Student: The target is a PRC-barrel domain-containing protein from Clostridia: MEDRGLDFKHKEVVNINDGKRLGFVQDVCADLESGKITSIIVPGRNNKFLSLFSDNNDIVIPWEHIHCIGEDLILVKI

The starting antibody Fv is: VH: QVQLVQSGGGVVQPGRSLKLSCLASGYTFTDYRMNWVKQRPGRGLEWIGRIRPENGRLHYNQDFKDRFTISRDKSKNTLYLQMNSLRPEDTAVYYCARIDGFSISDWGQGTLVTVSS VL: DIQMTQSPSTLSASVGDRVTITCKASENISIVASWYQQKPGKAPKLLIYGGSKLETGVPSRFSGSGSGTDFTLTISSLQPDDFATYYCGQYFVSPTTFGQGTKVEVK

Predicted structure:
């Protein structure tokens, strides 16, 4: 297991394509066997249209969409 | 519609303390990180620090960490800057400012602090 | 700490001129760079965010470009209202840092 010294929950996720906030990291998903982070989870915004299609409002962002991880920001491409 | 209204400035003697206020309205106060920024007369912008109002998490510029404290009151939608042991070089306009995404999108009107004997 | 170095420090220009201001970051900051305009006695005003995106209500004569370390603010045809001091800034890494400013003044 790699050391996960970074506190992801304090970081804010921003879509690099439009500069819009997605929210603060709520949780991360990892493969326990490999120890690799597979996705990050942000709370969904209360968009009435999106709420109709989801049992929860969380947004799951696969690791492949992460452009870079800064101290206070996670930049994603979606 | 976002408004940041500042108060609490004035003229003080060296060694004294002063607390600046920044009243936020027009948005959900706890959703956005907030900053304090210093600007000495005729000089550039100098970041003091940032707070996440939801949980009080702080980041400081090392140059200010020992004398300045950022806080907030969520029930009053108000950001504070406590300045202690004031020196003449602290004479400046102080701005509160809101981060939206990866930029400071909204600035208060500024509060002048003058430190002189 | 990431240094933001603006060039030039002062620029003399006439109405109608094309004005270019550059900002160089000491480390890669992706596109997390912004440009601000400040007039005497006023708070800074956001013009450009994300390196190139125009803030709402900002005239289209303002544009930004760049990524990584090199960023440019361009005013395509300078207007009387554009004589001001301009700052770049970054929020990619704490501490947040700003360029030293570029004063655009009447030639």
């Amino acid at each position: 297991m790699e050391d996960r010294g970074l506190d992801f929950k304090h970081k804010e996720v921003v879509n690099i394509n439009d500069g819009k906030r997605l929210g603060f990291v709520q949780d991360v998903c990892a493969d326990l066997e490999s120890g690799k982070i597979t996705s990050i989870i942000v709370p969904g915004r209360n968009n009435k249209f999106l709420s109709l299609f989801s049992d929860n409002n969380d947004i799951v962002i696969p690791w492949e969409h992460i452009h870079c991880i800064g101290e206070d920001l996670i930049l994603v491409k979606i | 519609q976002v408004q940041l209204v500042q108060s609490g400035g004035g003229v003080v003697q060296p060694g004294r303390s002063l607390k600046l206020s920044c009243l936020a309205s027009g948005y959900t106060f706890t959703d956005y990180r907030m900053n304090w920024v210093k600007q000495r007369p005729g000089r550039g912008l100098e970041w003091i620090g940032r707070i996440r109002p939801e949980n009080g998490r702080l980041h400081y510029n090392q140059d200010f960490k020992d004398r300045f404290t950022i806080s907030r009151d969520k029930s009053k939608n108000t950001l504070y800057l406590q300045m202690n042991s004031l020196r003449p070089e602290d004479t400046a306009v102080y701005y509160c400012a809101r981060i939206d995404g990866f930029s400071i999108s909204d600035w208060g009107q500024g509060t002048l602090v003058t430190v002189s004997s | 700490d990431i240094q933001m170095t603006q060039s030039p420090s002062t620029l003399s220009a006439s109405v109608g001129d094309r004005v270019t201001i550059t900002c160089k970051a000491s480390e890669n900051i992706s596109i997390v760079a912004s440009w601000y305009q400040q007039k005497p006695g006023k708070a800074p005003k956001l013009l450009i965010y994300g390196g190139s995106k125009l803030e709402t209500g900002v005239p289209s004569r303002f544009s930004g470009s760049g990524s990584g370390t090199d960023f440019t603010l361009t005013i395509s045809s300078l207007q009387p209202d554009d004589f001001a001091t301009y700052y770049c800034g970054q929020y990619f890494v704490s501490p947040t840092t700003f360029g030293q400013g570029t004063k655009v003044e009447v030639k």

How does it sit?

Tutor: All structures and binding outcomes here are computed, not measured. Numbering runs sequentially along each chain; H: and L: mark the antibody's heavy and light chains, and unprefixed residues are the target's. H:Tyr32 rests against Arg21, while H:Arg33 and H:Arg50 form salt bridges with Asp72. H:Phe102, L:Ile31, L:Val32 and L:Phe92 cover a hydrophobic patch including Val14, Ile16, Cys68 and Leu75.

Student: Is the first trial, L:S30D with L:S94T, predicted to leave the target bound more firmly?

Tutor: Yes, more firmly, by prediction. In CDR-L1, L:Ser30 only grazes the target, whereas aspartate hydrogen-bonds to His67 and meets Leu75. That may outweigh the hydrogen bond to Asp72 lost at L:94. Both swaps stay, making this the incumbent, our best design so far.

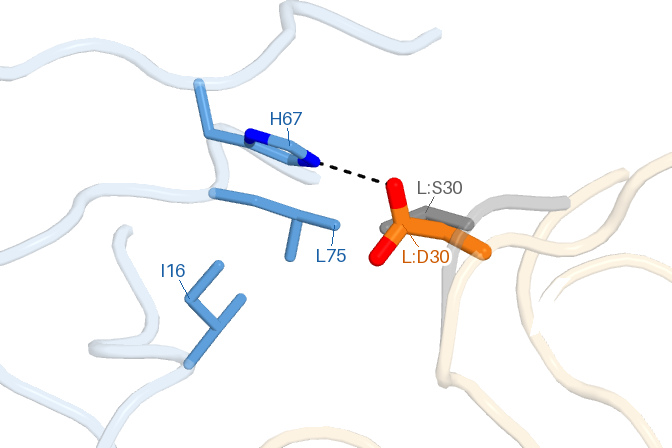
L:S30D near Ile16, His67 and Leu75, with the old side chain gray, the new one orange and target residues blue. The close-ups each come from a single predicted structure, whose polar contacts are dashed; the description keeps to bonds found in a majority of the models.

Student: Is the variant with H:I99T, H:F102L, L:K53Y and L:V93K expected to be a poorer binder than the incumbent?

Tutor: No, it is predicted to bind better, and all four carry forward. L:Tyr53 keeps lysine's hydrogen bond to the Ile16 backbone and its contact with Asp18 and Gly19. H:Leu102 covers less than phenylalanine, retaining Val14, and the other two hardly reach the target. These contacts don't explain the gain.

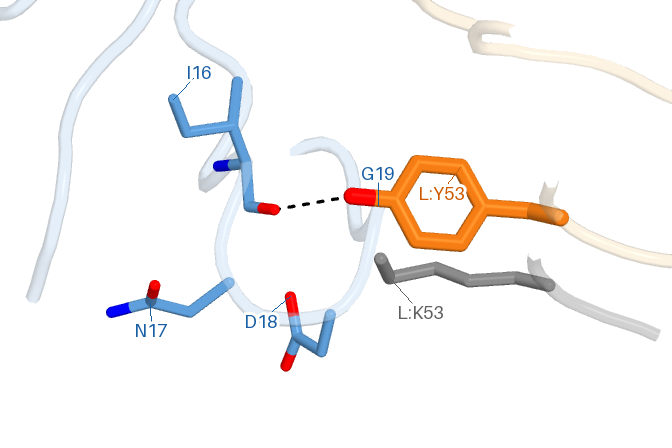
L:K53Y beside Ile16, Asn17, Asp18 and Gly19.

Student: Is H:G101L predicted to make binding weaker or stronger?

Tutor: Weaker, the prediction suggests. This CDR-H3 glycine lies close to Glu12, Val14, Arg21 and Leu73. Leucine merely brushes Gly19, so it seems to add greasy bulk without finding a pocket.

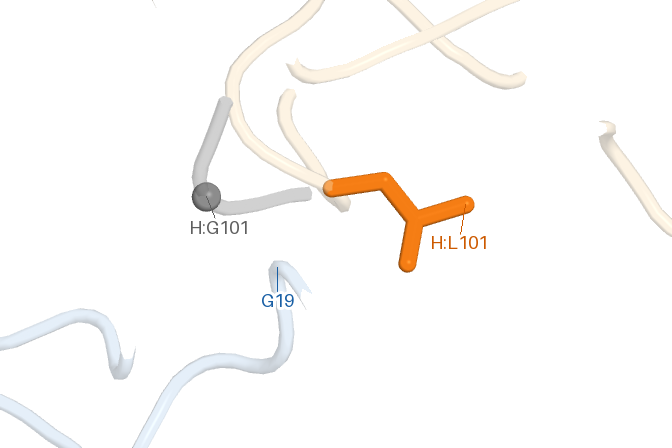
H:G101L near Gly19, with the old binder laid onto the new pose.

Student: Summarise the consequence of H:Y32N with L:V32L.

Tutor: Reduced binding is predicted. L:Leu32 adds Leu75 to valine's contact with Leu73, but H:Asn32 nearly loses Arg21. An aromatic ring offers arginine a broad face that a short amide cannot, which may be the cost.

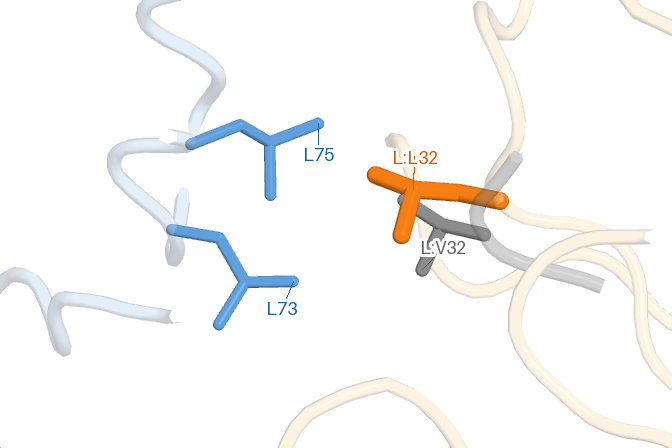
L:V32L beside Leu73 and Leu75.

Student: Which is predicted to bind more tightly, H:G101N or the incumbent?

Tutor: The variant, in the model, and it becomes the incumbent. Where glycine has only glancing contacts, asparagine lies against Lys20 and hydrogen-bonds to the Arg21 backbone. Given leucine's result, this spot appears to suit a compact polar group that can pair with the strand.

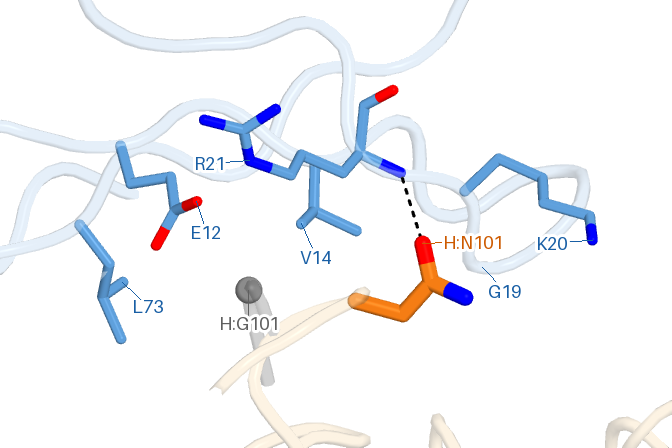
H:G101N among Glu12, Val14, Gly19, Lys20, Arg21 and Leu73.

Student: Are H:Y32F, H:L102T, L:V32G and L:F92Y together expected to hold the target more firmly?

Tutor: No, far less firmly, by prediction. H:Phe32 keeps Arg21, but H:Thr102 gives up Glu12, L:Gly32 loses Leu75, and L:Tyr92 loosens from Cys68 and Leu73. Thinner cover over the hydrophobic patch is a plausible cause, though no swap is isolated.

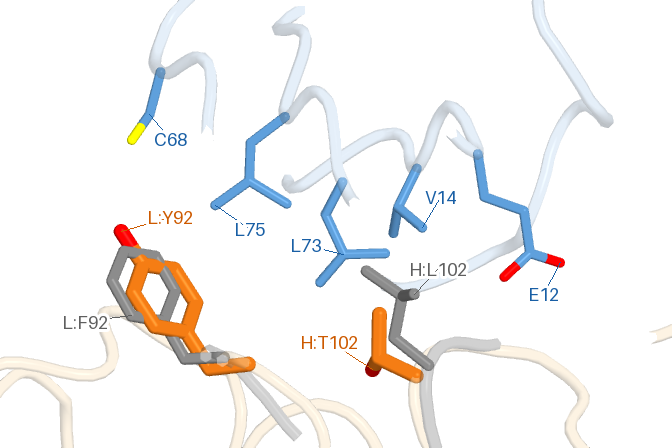
H:L102T and L:F92Y with Glu12, Val14, Cys68, Leu73 and Leu75.

Student: Is H:Y32I modelled as a poorer binder than the incumbent?

Tutor: Yes, it is predicted to be poorer. Tyrosine in CDR-H1 lies against Arg21, while branched isoleucine scarcely reaches it. Hydrophobicity alone apparently cannot replace the flat ring.

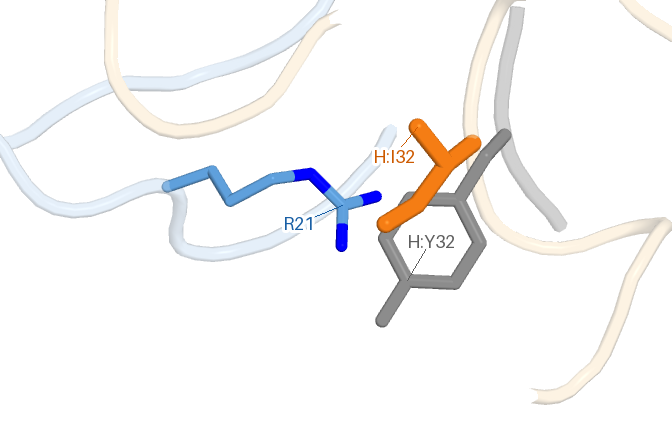
H:Y32I beside Arg21.

Student: Would the computed binding be weaker or stronger with H:Y32D?

Tutor: It is predicted to be much weaker, even though aspartate forms a salt bridge with Arg21. The ring contact goes, H:Arg98 ends up near the like-charged Arg21, and H:Arg33 and H:Arg52 lose hydrogen bonds to the His10 and Lys9 backbone. An exposed charge pair seems insufficient compensation.

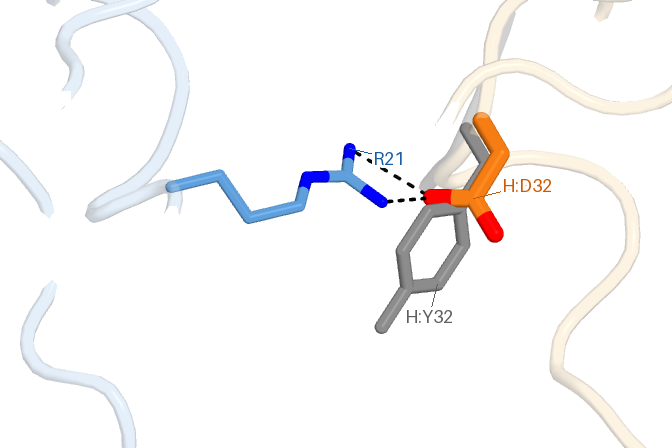
H:Y32D beside Arg21.

Student: What is the consequence of H:R57K with L:Y49F?

Tutor: Essentially unaltered predicted binding, so the incumbent stays. H:Lys57 still meets His10 but lacks arginine's hydrogen bond there and its salt bridge to Asp72. In the framework, L:Phe49 retains Gly19 and Lys20 without tyrosine's hydrogen bond to Lys20. Those polar links may be dispensable, or offset by a new bond from L:Thr94 to Asp72.

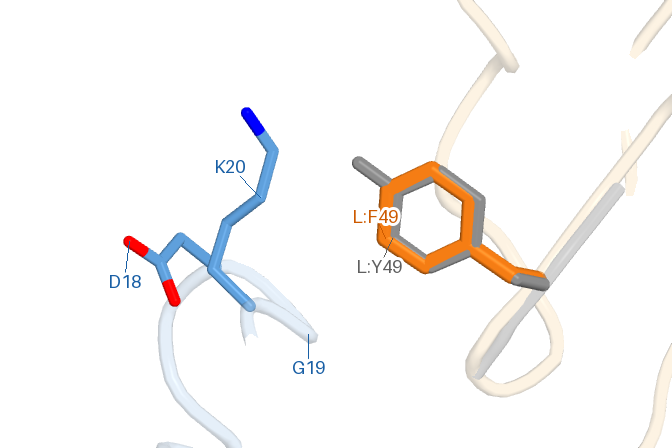
L:Y49F beside Asp18, Gly19 and Lys20.

Student: Compare L:Y49K plus L:F92L with the incumbent: which is expected to bind more tightly?

Tutor: The incumbent, by a wide predicted margin. L:Lys49 loses tyrosine's hold on Gly19 and Lys20, perhaps repelled by the latter, and H:Asn101 loses its Lys20 and Arg21 contacts. L:Leu92 keeps Cys68 but trades Leu73 for Gly70 and a backbone hydrogen bond with Glu71. Either swap could be responsible.

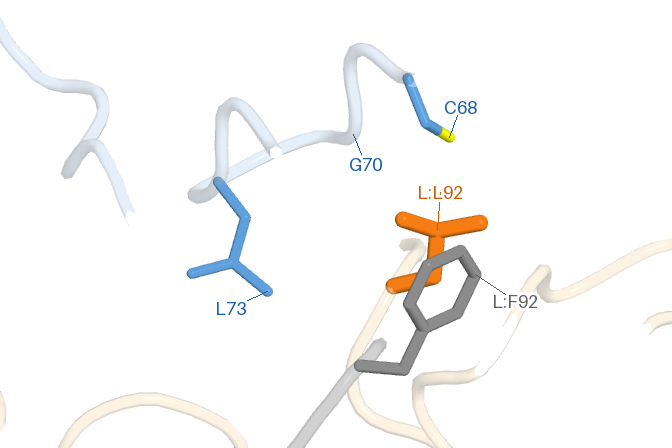
L:F92L near Cys68, Gly70 and Leu73.

Student: Are H:R52Y, H:N101F, L:Y53D and L:T96V predicted to leave the target bound more firmly?

Tutor: No, far less firmly, by prediction. No reliable pose emerges, so only the old contacts can guide us. The swaps remove side chains that hydrogen-bond to the target's backbone: H:Arg52 at Lys9, H:Asn101 at Arg21, and L:Tyr53 at Ile16 and Asn17. L:Asp53 might also repel Asp18. L:Thr96 has no lasting contact to lose.

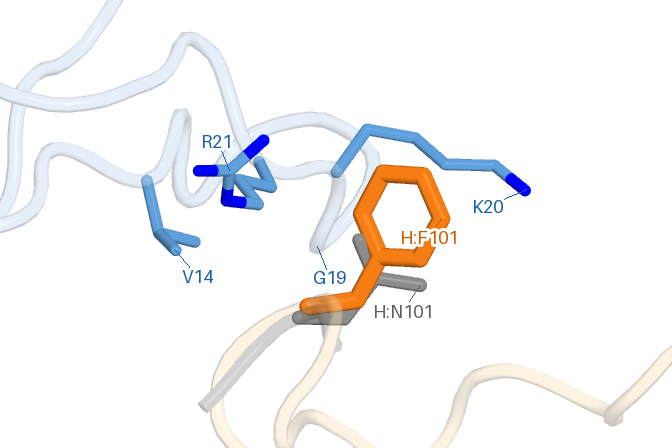
H:N101F near Val14, Gly19, Lys20 and Arg21, with the variant laid onto the earlier design's pose.

Student: Is the variant with H:R33Y, H:D100G, H:N101L and H:L102I expected to be a poorer binder?

Tutor: Yes, far poorer in the prediction, and its placement is uncertain. H:Arg33 pairs with Glu12, lies against Phe24 and bonds to the His10 and Asp72 backbone; neutral tyrosine is unlikely to do all that. Three consecutive CDR-H3 residues also change, including the hydrogen-bonding asparagine, so blame cannot be assigned.

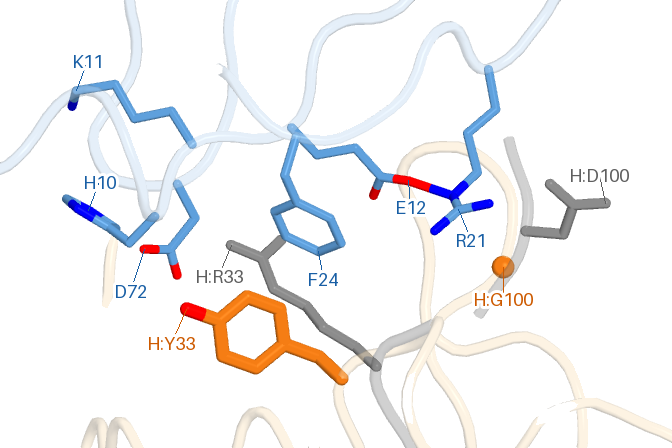
H:R33Y and H:D100G with His10, Lys11, Glu12, Arg21, Phe24 and Asp72.

Student: Would H:L102K with L:Y53I give weaker or stronger predicted binding?

Tutor: Much weaker, by prediction, again without a trustworthy pose. Lysine would put a charge where leucine meets Val14 and Leu73, albeit near Glu12. Isoleucine's side chain cannot make tyrosine's hydrogen bonds to the Ile16 and Asn17 backbone. Either could matter.

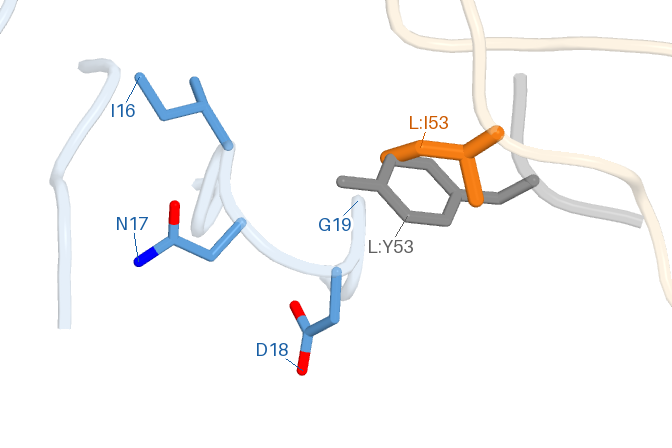
L:Y53I beside Ile16, Asn17, Asp18 and Gly19.

Student: Summarise the consequence of H:L102F with L:Y49F.

Tutor: Reduced binding is expected. H:Phe102 keeps leucine's partners and adds Leu75, while L:Phe49 again drops the hydrogen bond to Lys20. Since L:Y49F appears in an earlier neutral pair, suspicion leans toward H:Phe102, although its contacts show no reason.

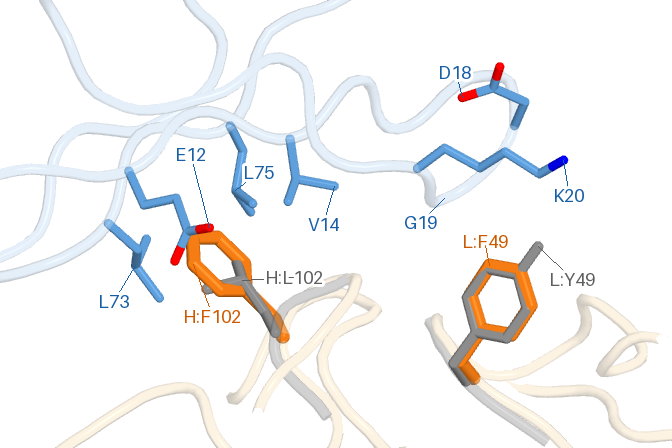
H:L102F and L:Y49F with Glu12, Val14, Asp18, Gly19, Lys20, Leu73 and Leu75.

Student: Which is predicted to bind more tightly, H:Y32D with L:Y49V or the incumbent?

Tutor: The incumbent, by far, in the model. H:Asp32 again trades ring contact for a salt bridge with Arg21, and short L:Val49 loses Gly19 and Lys20. H:Y32D alone already fares very badly, so valine's share is unclear.

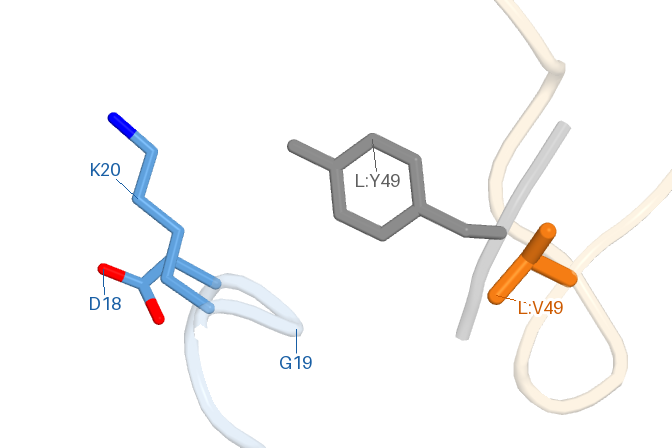
L:Y49V near Asp18, Gly19 and Lys20.

Student: Which design is best overall?

Tutor: The one from the fifth trial, carrying H:I99T, H:G101N, H:F102L, L:S30D, L:K53Y, L:V93K and L:S94T. It has a confidently modelled interface and is predicted to bind far better than the start: VH: QVQLVQSGGGVVQPGRSLKLSCLASGYTFTDYRMNWVKQRPGRGLEWIGRIRPENGRLHYNQDFKDRFTISRDKSKNTLYLQMNSLRPEDTAVYYCARTDNLSISDWGQGTLVTVSS VL: DIQMTQSPSTLSASVGDRVTITCKASENIDIVASWYQQKPGKAPKLLIYGGSYLETGVPSRFSGSGSGTDFTLTISSLQPDDFATYYCGQYFKTPTTFGQGTKVEVK

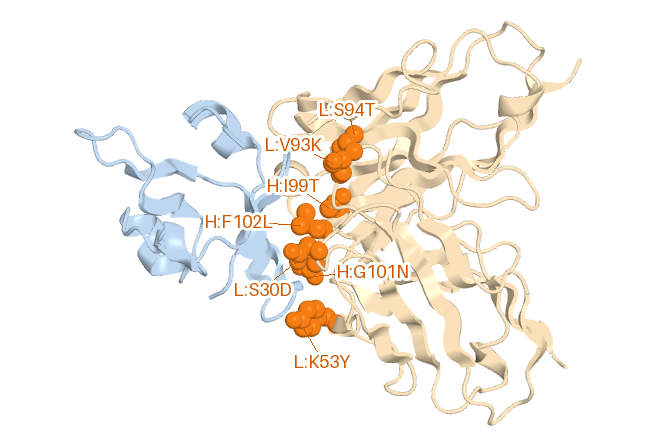
The whole final complex, with the target pale blue, the binder pale orange and side chains that differ from the start as orange spheres.

Student: So what does this target want from a binder?

Tutor: The predictions most clearly favor tyrosine at H:32 against Arg21 and asparagine at H:101, bonding to that residue's backbone, since single swaps test both positions.

Grouped swaps suggest the rest. The patch around Val14, Cys68, Leu73 and Leu75 suits nonpolar cover from H:Leu102, L:Val32 and L:Phe92, with L:Asp30 bonding to His67 at its edge. The stretch from Ile16 to Lys20 suits a ring at L:49 and a hydrogen-bond donor such as tyrosine at L:53. H:Arg33 and H:Arg52 supply backbone hydrogen bonds and flank Phe24, while H:57 appears to tolerate lysine.

The predictions argue against nonaromatic residues at H:32, bulky hydrophobic ones at H:101, and giving up several backbone hydrogen bonds at once. An added salt bridge or contact is not enough if the surrounding fit suffers.